Mutating a nanobody against yeast YOR238W

The starting design is a 117-residue nanobody modelled against a largely helical surface of YOR238W, an uncharacterized protein from Saccharomyces cerevisiae. All structures and outcomes here are computed predictions, and none comes from a laboratory measurement.

Target sequence: MDEKVELILVPCHSIWKSSSHPSDNSVNLGQLPEYWHLAPFQYEGNDHLAFIKHGLTAIKLLLQRFDTATVIFSGSQTKKEAGAISEAQSYYFLFEKLIRYVMSNDNIDVPNFDNELRLLLKEVKNLLSSQNVNVDELFYGGSITTEEFSLDSFDNLIYSIYRFEEVNKKFPQKITIIGFAFKMPRFISCHAKAIDYPQSNITYIGIDPKPANYNQTQLSKYYDDLVQMEDKNALSLFSSDWYATKDRLLTKKRSRNPFNRTAPYAQNIFCKENGKRIEGIEDDEEYFETKIKCKMPWSSPRQ

Starting nanobody, numbered sequentially along its chain: QLQLVESGGGLVQAGGSLRLSCTASGSDYAMGWFRQGPGKEREFVASISWSGGSTYYADSVKGRFTISRDNAKNTLYLQMNSLKSEDTAVYYCAASEWYMDTDYDHWGKGTRVTVSS

In silico complex, binder last:
């Protein structure tokens, strides 16, 4: 029996439109921004290409660690206009389509993929071929799955840990998060610490957005703005609201749940018995010290 | 709840110009314009960062349209020049929080632009 010990977590950031059809008879593989439900800020950075890089990197790692890792795409039904499909499920559909495409085609030069993504896709194809991978086993055998209730990055981490246990009957001993590089501090320095996950057992692989055709001055300004807004709108807020139960972060979380989804993880300490979220934690440090520290299934043993 | 109200649409001849406005009830959002032609899906037109420092345009409008914002008035603008018949659509103002895994729950009701030949 495989002993799954590693969670490979991909926080999702949008919903792929599987029904979008190119006018030129090409295949929709997520390569154009119109194939996604993007926010205004996600167009400048070609964020949709970063989404594909995140998922392909996760699959690449899985192929190298197949017996010990599980990939989880994490994200809820966050877009009213997309209907009752989650970010995570749309990623799962896209990456299955993409992997079957590369296995069925000798020419995998996808129009509008950038050079980094083309190289990554070639690496994944080479691994699939050299290992004689059964794509049905890869996608339907339990090695890749979804977490579909997360409404923010704190949820991405904690809900995917419980989803991993739901699938594998044990909590992950190691976590690899694959996401935007600029978001690393909120995951590592805020979320992982807030749930007492051992720092030596969690790794972050960062891949940032990449605007096309920017000169050096434009690139510098873009990445400076990115870091400043990350600090203002996320990192500083999570630093004073560790569990996203208060004020601004709670309001943001509620706005991302247009279909009123309730997570099914009844044993999750951050949900009440009736499935409702815990709200209004006033003293996060006291809550951590009394409810979390050295008390989670993944906590380090006290010496 | 954030409210977005568009104005400035109308009938214009090809080659003409229009300026769309969108008044928001708050700030601290990345904002953009989208449009939906008859029988088509809604498509992106332009976006601007909350500070106004970064703008991005769809290829079909680059060089002809200019997005701007006035944070003191909580107003987003779209200056549309050299209009073409394919620019005929309902134009929607949209707002999202910058890099917080956005949901576009905040859409205006739209303003119609018709470009005649």
């Amino acid at each position: 029996m495989d002993e799954k010990v590693e969670l490979i977590l991909v926080p999702c950031h949008s919903i792929w439109k599987s029904s979008s059809h190119p006018s030129d008879n090409s295949v929709n593989l997520g390569q154009l921004p119109e194939y996604w439900h993007l926010a205004p800020f996600q167009y400048e950075g070609n964020d949709h290409l970063a989404f594909i890089k995140h998922g392909l990197t996760a699959i690449k790692l899985l192929l190298q660690r197949f017996d010990t890792a599980t990939v989880i795409f994490s994200g809820s039904q966050t877009k009213k206009e997309a209907g009752a499909i989650s970010e995570a499920q749309s990623y799962y559909f896209l990456f299955e389509k993409l992997i079957r495409y590369v296995m069925s085609n000798d020419n995998i030069d996808v129009p509008n993929f950038d050079n980094e993504l083309r190289l990554l896709l070639k690496e994944v194809k080479n691994l699939l071929s050299s290992q004689n991978v059964n794509v049905d086993e890869l996608f339907y055998g339990g090695s890749i799955t979804t977490e579909e209730f997360s409404l923010d990055s704190f949820d991405n981490l904690i809900y995917s840990i419980y989803r991993f246990e739901e699938v594998n009957k044990k909590f992950p001993q190691k976590i690899t998060i694959i996401g935007f590089a600029f978001k690393m501090p909120r995951f590592i320095s805020c979320h992982a610490k807030a749930i007492d996950y051992p720092q030596s057992n969690i790794t972050y692989i960062g891949i940032d957005p990449k605007p096309a055709n920017y000169n050096q001055t434009q690139l510098s300004k873009y990445y400076d703005d990115l870091v400043q807004m990350e600090d203002k709108n996320a990192l500083s807020l999570f630093s004073s609201d560790w569990y996203a139960t208060k004020d601004r972060l709670l309001t943001k979380k509620r706005s991302r749940n247009p279909f009123n989804r309730t997570a099914p993880y009844a044993q999750n300490i951050f949900c009440k018995e009736n499935g409702k979220r815990i709200e209004g934690i006033e003293d996060d440090e006291e809550y951590f010290e009394t409810k979390i520290k050295c008390k989670m299934p993944w906590s380090s043993p006290r010496q | 709840q954030l409210q977005l109200v568009e104005s400035g649409g109308g009938l214009v001849q090809a080659g003409g110009s229009l300026r769309l406005s969108c008044t928001a009830s708050g700030s601290d959002y990345a904002m953009g314009w989208f449009r939906q032609g008859p029988g088509k899906e809604r498509e992106f037109v332009a976006s601007i960062s909350w500070s106004g420092g970064s703008t991005y345009y769809a290829d079909s409008v680059k060089g002809r349209f200019t997005i701007s914002r006035d944070n003191a008035k909580n107003t987003l603008y779209l200056q549309m020049n050299s209009l073409k018949s394919e620019d005929t659509a309902v134009y929607y103002c949209a707002a999202s929080e910058w890099y917080m895994d956005t949901d576009y729950d905040h859409w205006g009701k739209g303003t119609r632009v018709t470009v005649s030949s």

The nanobody's Tyr99 lies among target Phe41, Phe182 and Leu226, with its neighbor Trp98 against target Phe41 and Met229. Binder Phe34, Phe44 and Tyr56 gather around target Tyr43, while binder Asp28, Glu41, Glu97 and Asp101 form salt bridges with target lysines. Each round mutates the current lead, initially this design, and is judged against it.

Round 1 makes Trp50Met, which is predicted to be tolerated. The tryptophan rests on target Met229, and the flexible methionine keeps that contact while also reaching target Asp225. An aromatic ring therefore seems unnecessary here. The starting design remains the current lead.

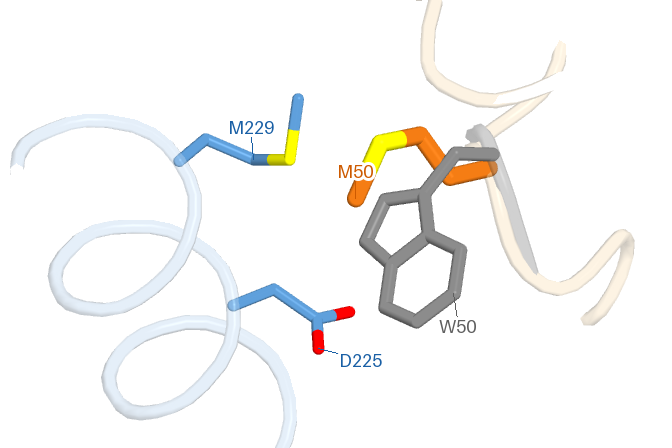
Trp50Met, with the old binder laid onto the new pose, shows the old side chain in gray, the new one in orange and target Asp225 and Met229 in blue. Only one of the repeated predictions is pictured each time, with dashes for its possible hydrogen bonds; the text follows the consensus of the predictions, so the two can differ.

Round 2 tries Tyr104Leu, and predicted affinity falls. The tyrosine covers target Ala39 and Pro40, whereas the leucine meets target Lys252 in a shifted pose. Binder Asp28 and Glu97 lose their salt bridges, which suggests that the ring helps hold the starting orientation. The mutation is dropped.

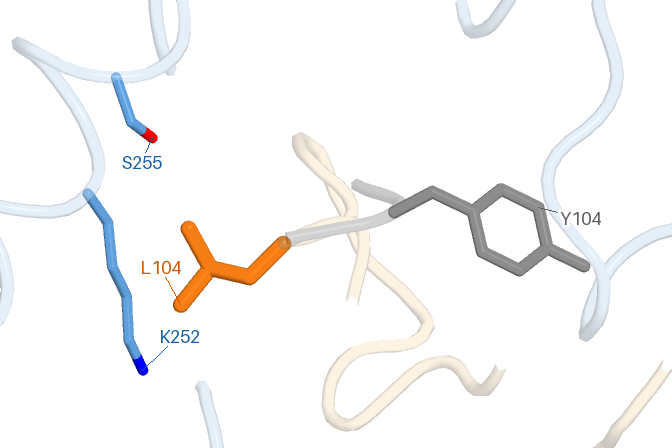
Tyr104Leu is shown near target Lys252 and Ser255, with the old binder laid onto the new pose.

In round 3, Trp98Pro leaves predicted affinity about the same. The compact proline still touches target Phe41 and Met229 and adds a backbone hydrogen bond to target Asn233. Binder Tyr99 meanwhile loses contact with target Asp47 and Pro209, perhaps offsetting the gain. The current lead stands.

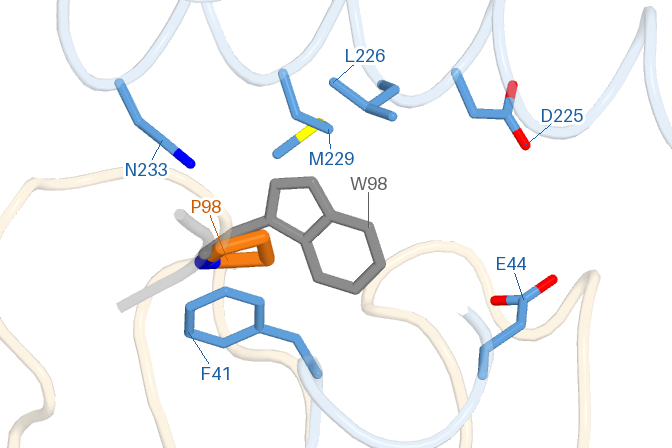
Trp98Pro is shown with target Phe41, Met229 and Asn233.

Round 4 pairs Met100Ser/Tyr104Leu, and the design is predicted to bind more tightly. Methionine's packing against target Asn233, Ala234 and Lys252 gives way to a serine hydrogen bond with target Arg256, and position 104 moves from target Ala39 and Pro40 to Ser255. Since the leucine alone is expected to hurt, the small polar serine probably supplies the benefit, either itself or by changing how the leucine fits. This becomes the current lead.

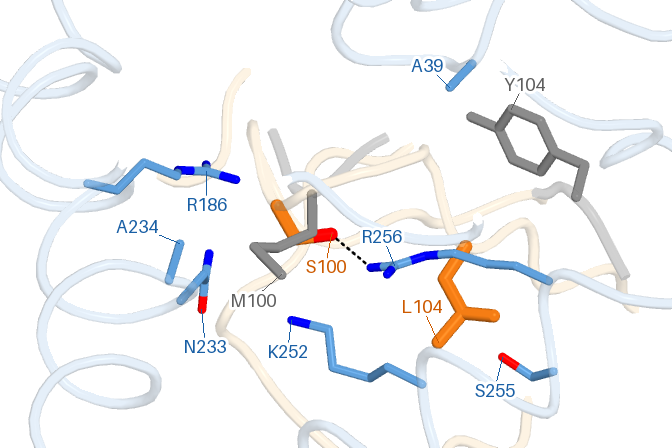
Met100Ser/Tyr104Leu is shown with target Ala39, Asn233, Lys252, Ser255 and Arg256.

Round 5 combines Tyr56Ile/Ala94Met/Trp98Ile/Tyr99Ile/Ser100Gln, with little change in predicted binding. Binder Ile99 keeps nonpolar contact with target Phe182 and Leu226 but cannot make tyrosine's hydrogen bonds to target Asp47 and Tyr222, and Ile98 covers less than tryptophan. In possible compensation, binder Met94 settles onto target Ala39 and Pro40, and the glutamine adds hydrogen bonds with target Lys183 and Asn233. None is carried forward.

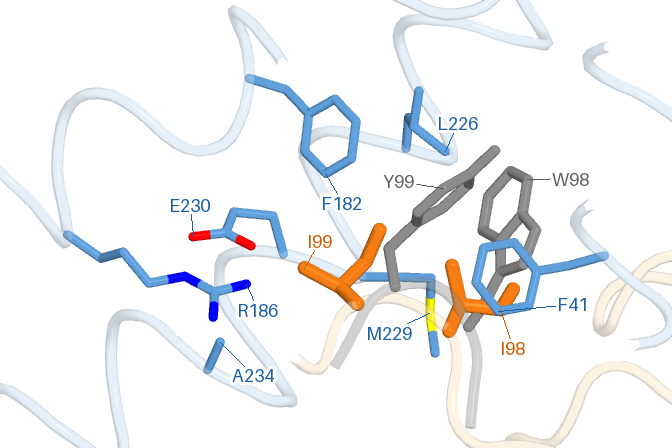
Tyr99Ile and Trp98Ile are shown with target Phe41, Phe182, Leu226 and Met229.

Round 6 introduces Ser54Val/Tyr99Leu/Asp101Thr/Thr102Asp, a set predicted to be damaging. Binder Leu99 leaves the tyrosine's hydrophobic site for target Asn233 and Lys252. Binder Thr101 lacks the aspartate's links to target Ser153 and Arg186, although the new Asp102 takes over that salt bridge. Vacating the hydrophobic site is a plausible cause, but no mutation is isolated. The set is discarded.

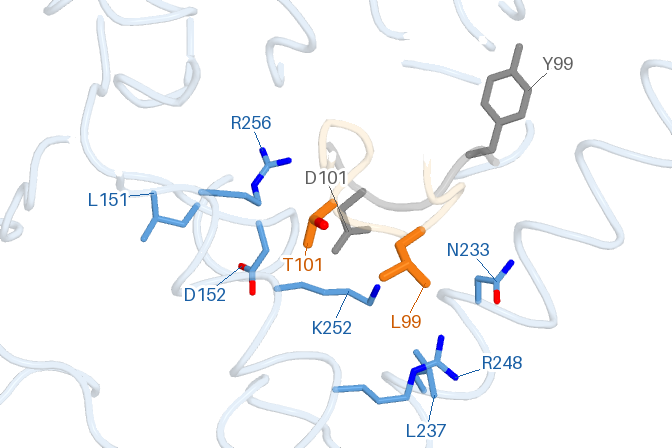
Tyr99Leu and Asp101Thr are shown with target Asp152, Asn233, Lys252 and Arg256, with the old binder laid onto the new pose.

With Ser47Tyr/Ser54Arg/Trp98Pro/Leu104Tyr/His106Val in round 7, predicted affinity rises. Where binder Ser47 touches only target Pro40, tyrosine extends to target Phe41 and hydrogen-bonds to Glu44. Binder Arg54 replaces serine's hydrogen bonds with salt bridges to target Glu44 and Asp225, placing a positive charge between two acids. Binder Pro98 covers less than tryptophan, Tyr104 stays on target Ser255, and binder position 106 makes no lasting contact. Positions 47 and 54 offer the likeliest explanation, though the credit cannot be divided. All five enter the current lead.

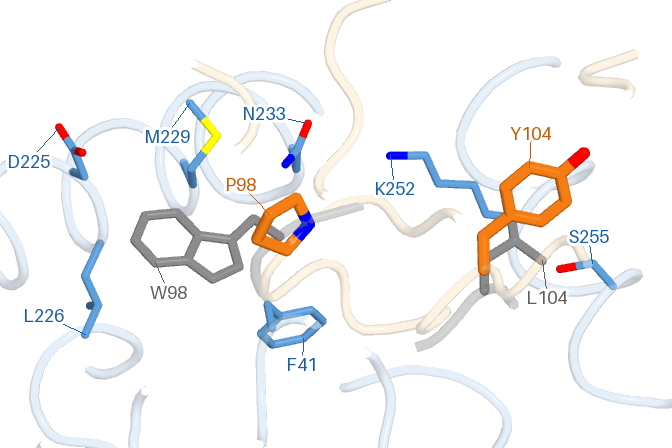
Trp98Pro and Leu104Tyr are shown with target Phe41, Met229, Asn233 and Ser255.

Round 8 tests Ser100Gln/Tyr104Met, which is predicted to be tolerated. The serine now only grazes the target, while the longer glutamine hydrogen-bonds to target Lys252 and Arg256. Position 104 trades target Ser255 for Leu38, Ala39 and Pro40. Binder Ser96 and Pro98 lose touch with target Phe41, which may cancel these gains. Neither mutation is kept.

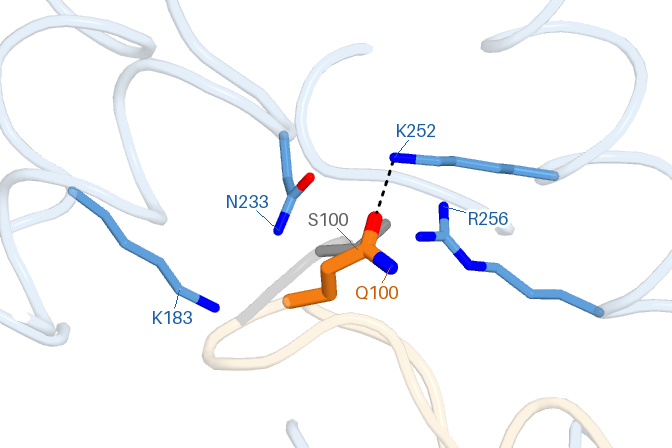
Ser100Gln is shown with target Lys183, Asn233, Lys252 and Arg256.

Gly53Asp, in round 9, is expected to help slightly. Glycine scarcely reaches target Lys221, but aspartate forms a salt bridge with it. The new charge also lies near target Asp225, and repulsion may limit the benefit. Asp53 joins the current lead.

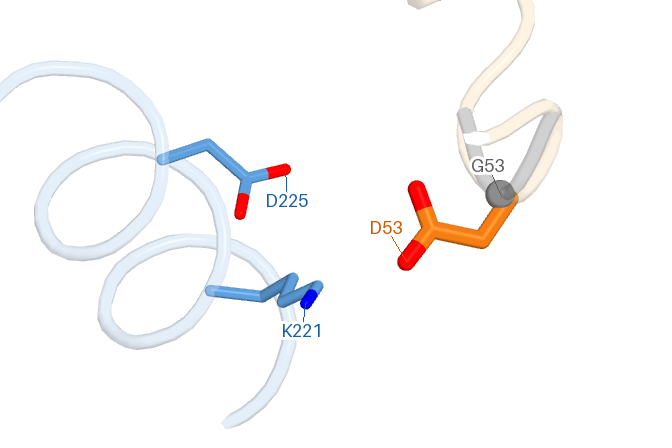
Gly53Asp is shown with target Lys221 and Asp225.

Round 10 makes Asp53Glu/Ser96Ala/Tyr104Met, and predicted affinity holds steady. The longer glutamate loses the salt bridge to target Lys221 but also escapes target Asp225, possibly an even trade. The alanine and methionine keep their predecessors' contacts with target Phe41 and Ser255, respectively. The current lead is unchanged.

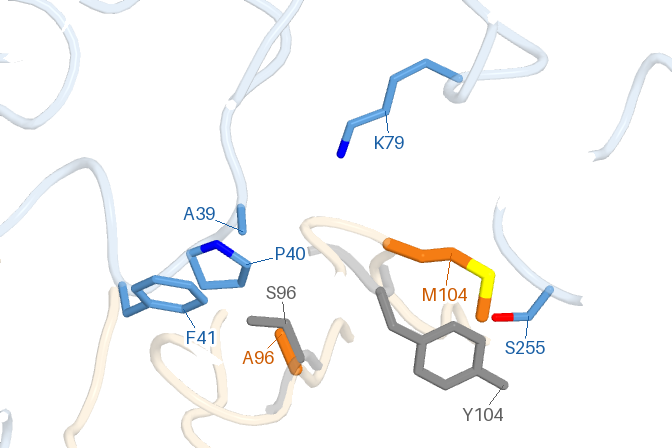
Ser96Ala and Tyr104Met are shown with target Ala39, Pro40, Phe41, Lys79 and Ser255.

In round 11, Ala30Ser/Ser96Ala/Tyr104Met is predicted to bind about as well as the current lead. Binder position 30 only brushes target Phe41 with either side chain, so the added hydroxyl seems to have little to do. Binder positions 96 and 104 again keep their partners. The set is not adopted.

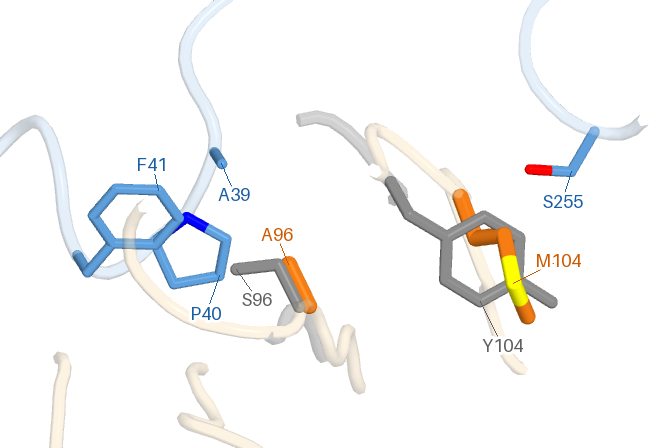
Ser96Ala and Tyr104Met appear beside target Ala39, Pro40, Phe41 and Ser255.

Round 12 tries Ser96Ala/Ser100Gln/Tyr104Met, which is expected neither to help nor to hurt. Unlike the loosely engaged serine, binder Gln100 hydrogen-bonds to target Arg186 and leans on Asn233. Binder Asp101, however, loses its salt bridge to the same arginine, so one interaction may simply replace another. The current lead stays.

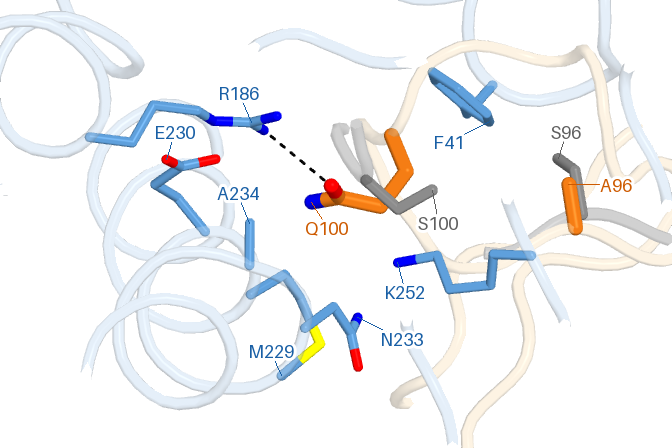
Ser100Gln and Ser96Ala are shown with target Phe41, Arg186, Asn233 and Lys252.

Round 13 makes Asp101Ile, and the mutation is predicted to be tolerated. Aspartate bonds to target Ser153 and Arg186 but sits near the like-charged target Asp152. Isoleucine holds the first two through its backbone and adds packing against target Leu249 and Lys252. That packing and the relief of repulsion plausibly balance the lost salt bridge. Asp101 is retained.

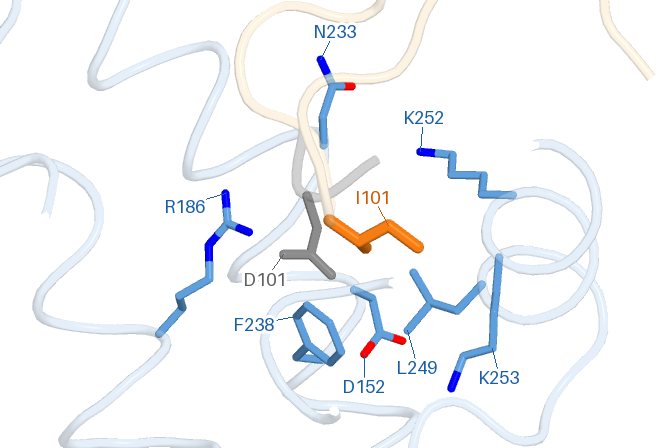
Asp101Ile is shown with target Asp152, Arg186, Phe238, Leu249 and Lys252.

In round 14, Gly26Glu/Ser96Ala/Tyr104Met leaves predicted binding essentially unchanged. Binder position 26 has no stable target contact before or after, and the other two positions remain on target Phe41 and Ser255. Elsewhere, binder Arg42 gains a salt bridge to target Glu81 while binder Tyr47 loses its hydrogen bond to target Glu44. These mutations are left out.

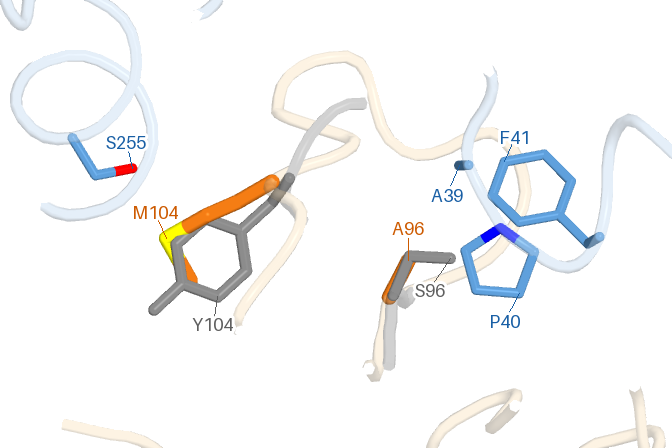
Ser96Ala and Tyr104Met are drawn with target Ala39, Pro40, Phe41 and Ser255.

The best design overall is the one from round 9, carrying Ser47Tyr/Gly53Asp/Ser54Arg/Trp98Pro/Met100Ser/His106Val, with position 104 back to tyrosine. It is predicted to bind far better than the start, although confidence in its modelled interface is only moderate.

Final sequence: QLQLVESGGGLVQAGGSLRLSCTASGSDYAMGWFRQGPGKEREFVAYISWSGDRTYYADSVKGRFTISRDNAKNTLYLQMNSLKSEDTAVYYCAASEPYSDTDYDVWGKGTRVTVSS

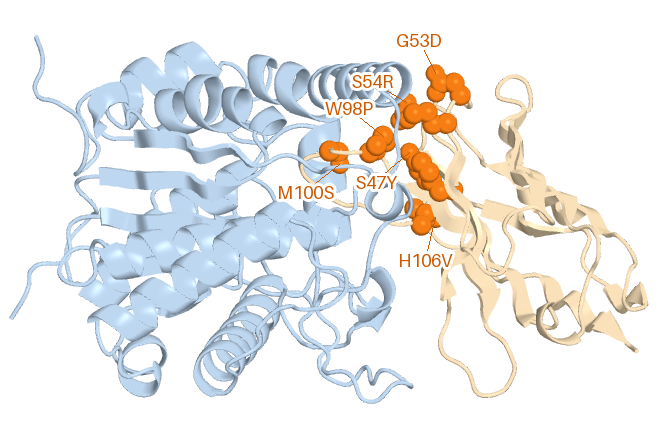
The whole final complex shows the target in pale blue and the binder in pale orange, with side chains that differ from the start as orange spheres.

The predictions favor a binder that covers target Pro40, Phe41 and Tyr43 with aromatic side chains, here Phe34, Phe44, Tyr47 and Tyr56. They also favor keeping binder position 99 against target Phe182 and Leu226. Tyrosine does this, as does isoleucine within a tolerated set, whereas leucine leaves the site within a set predicted to be damaging. Complementary charges surround this core, with binder Arg54 facing target Glu44 and Asp225, binder Asp53 facing target Lys221, and binder Asp28 and Glu97 facing target Lys232 and Lys252.

On the binder, position 100 appears to prefer polar serine or glutamine to methionine, while 50 accepts methionine, 98 proline and 101 isoleucine. The predictions argue against emptying the site around position 99 and against placing leucine at 104 while Met100 remains. They give little reward for new contacts that come at the expense of existing ones.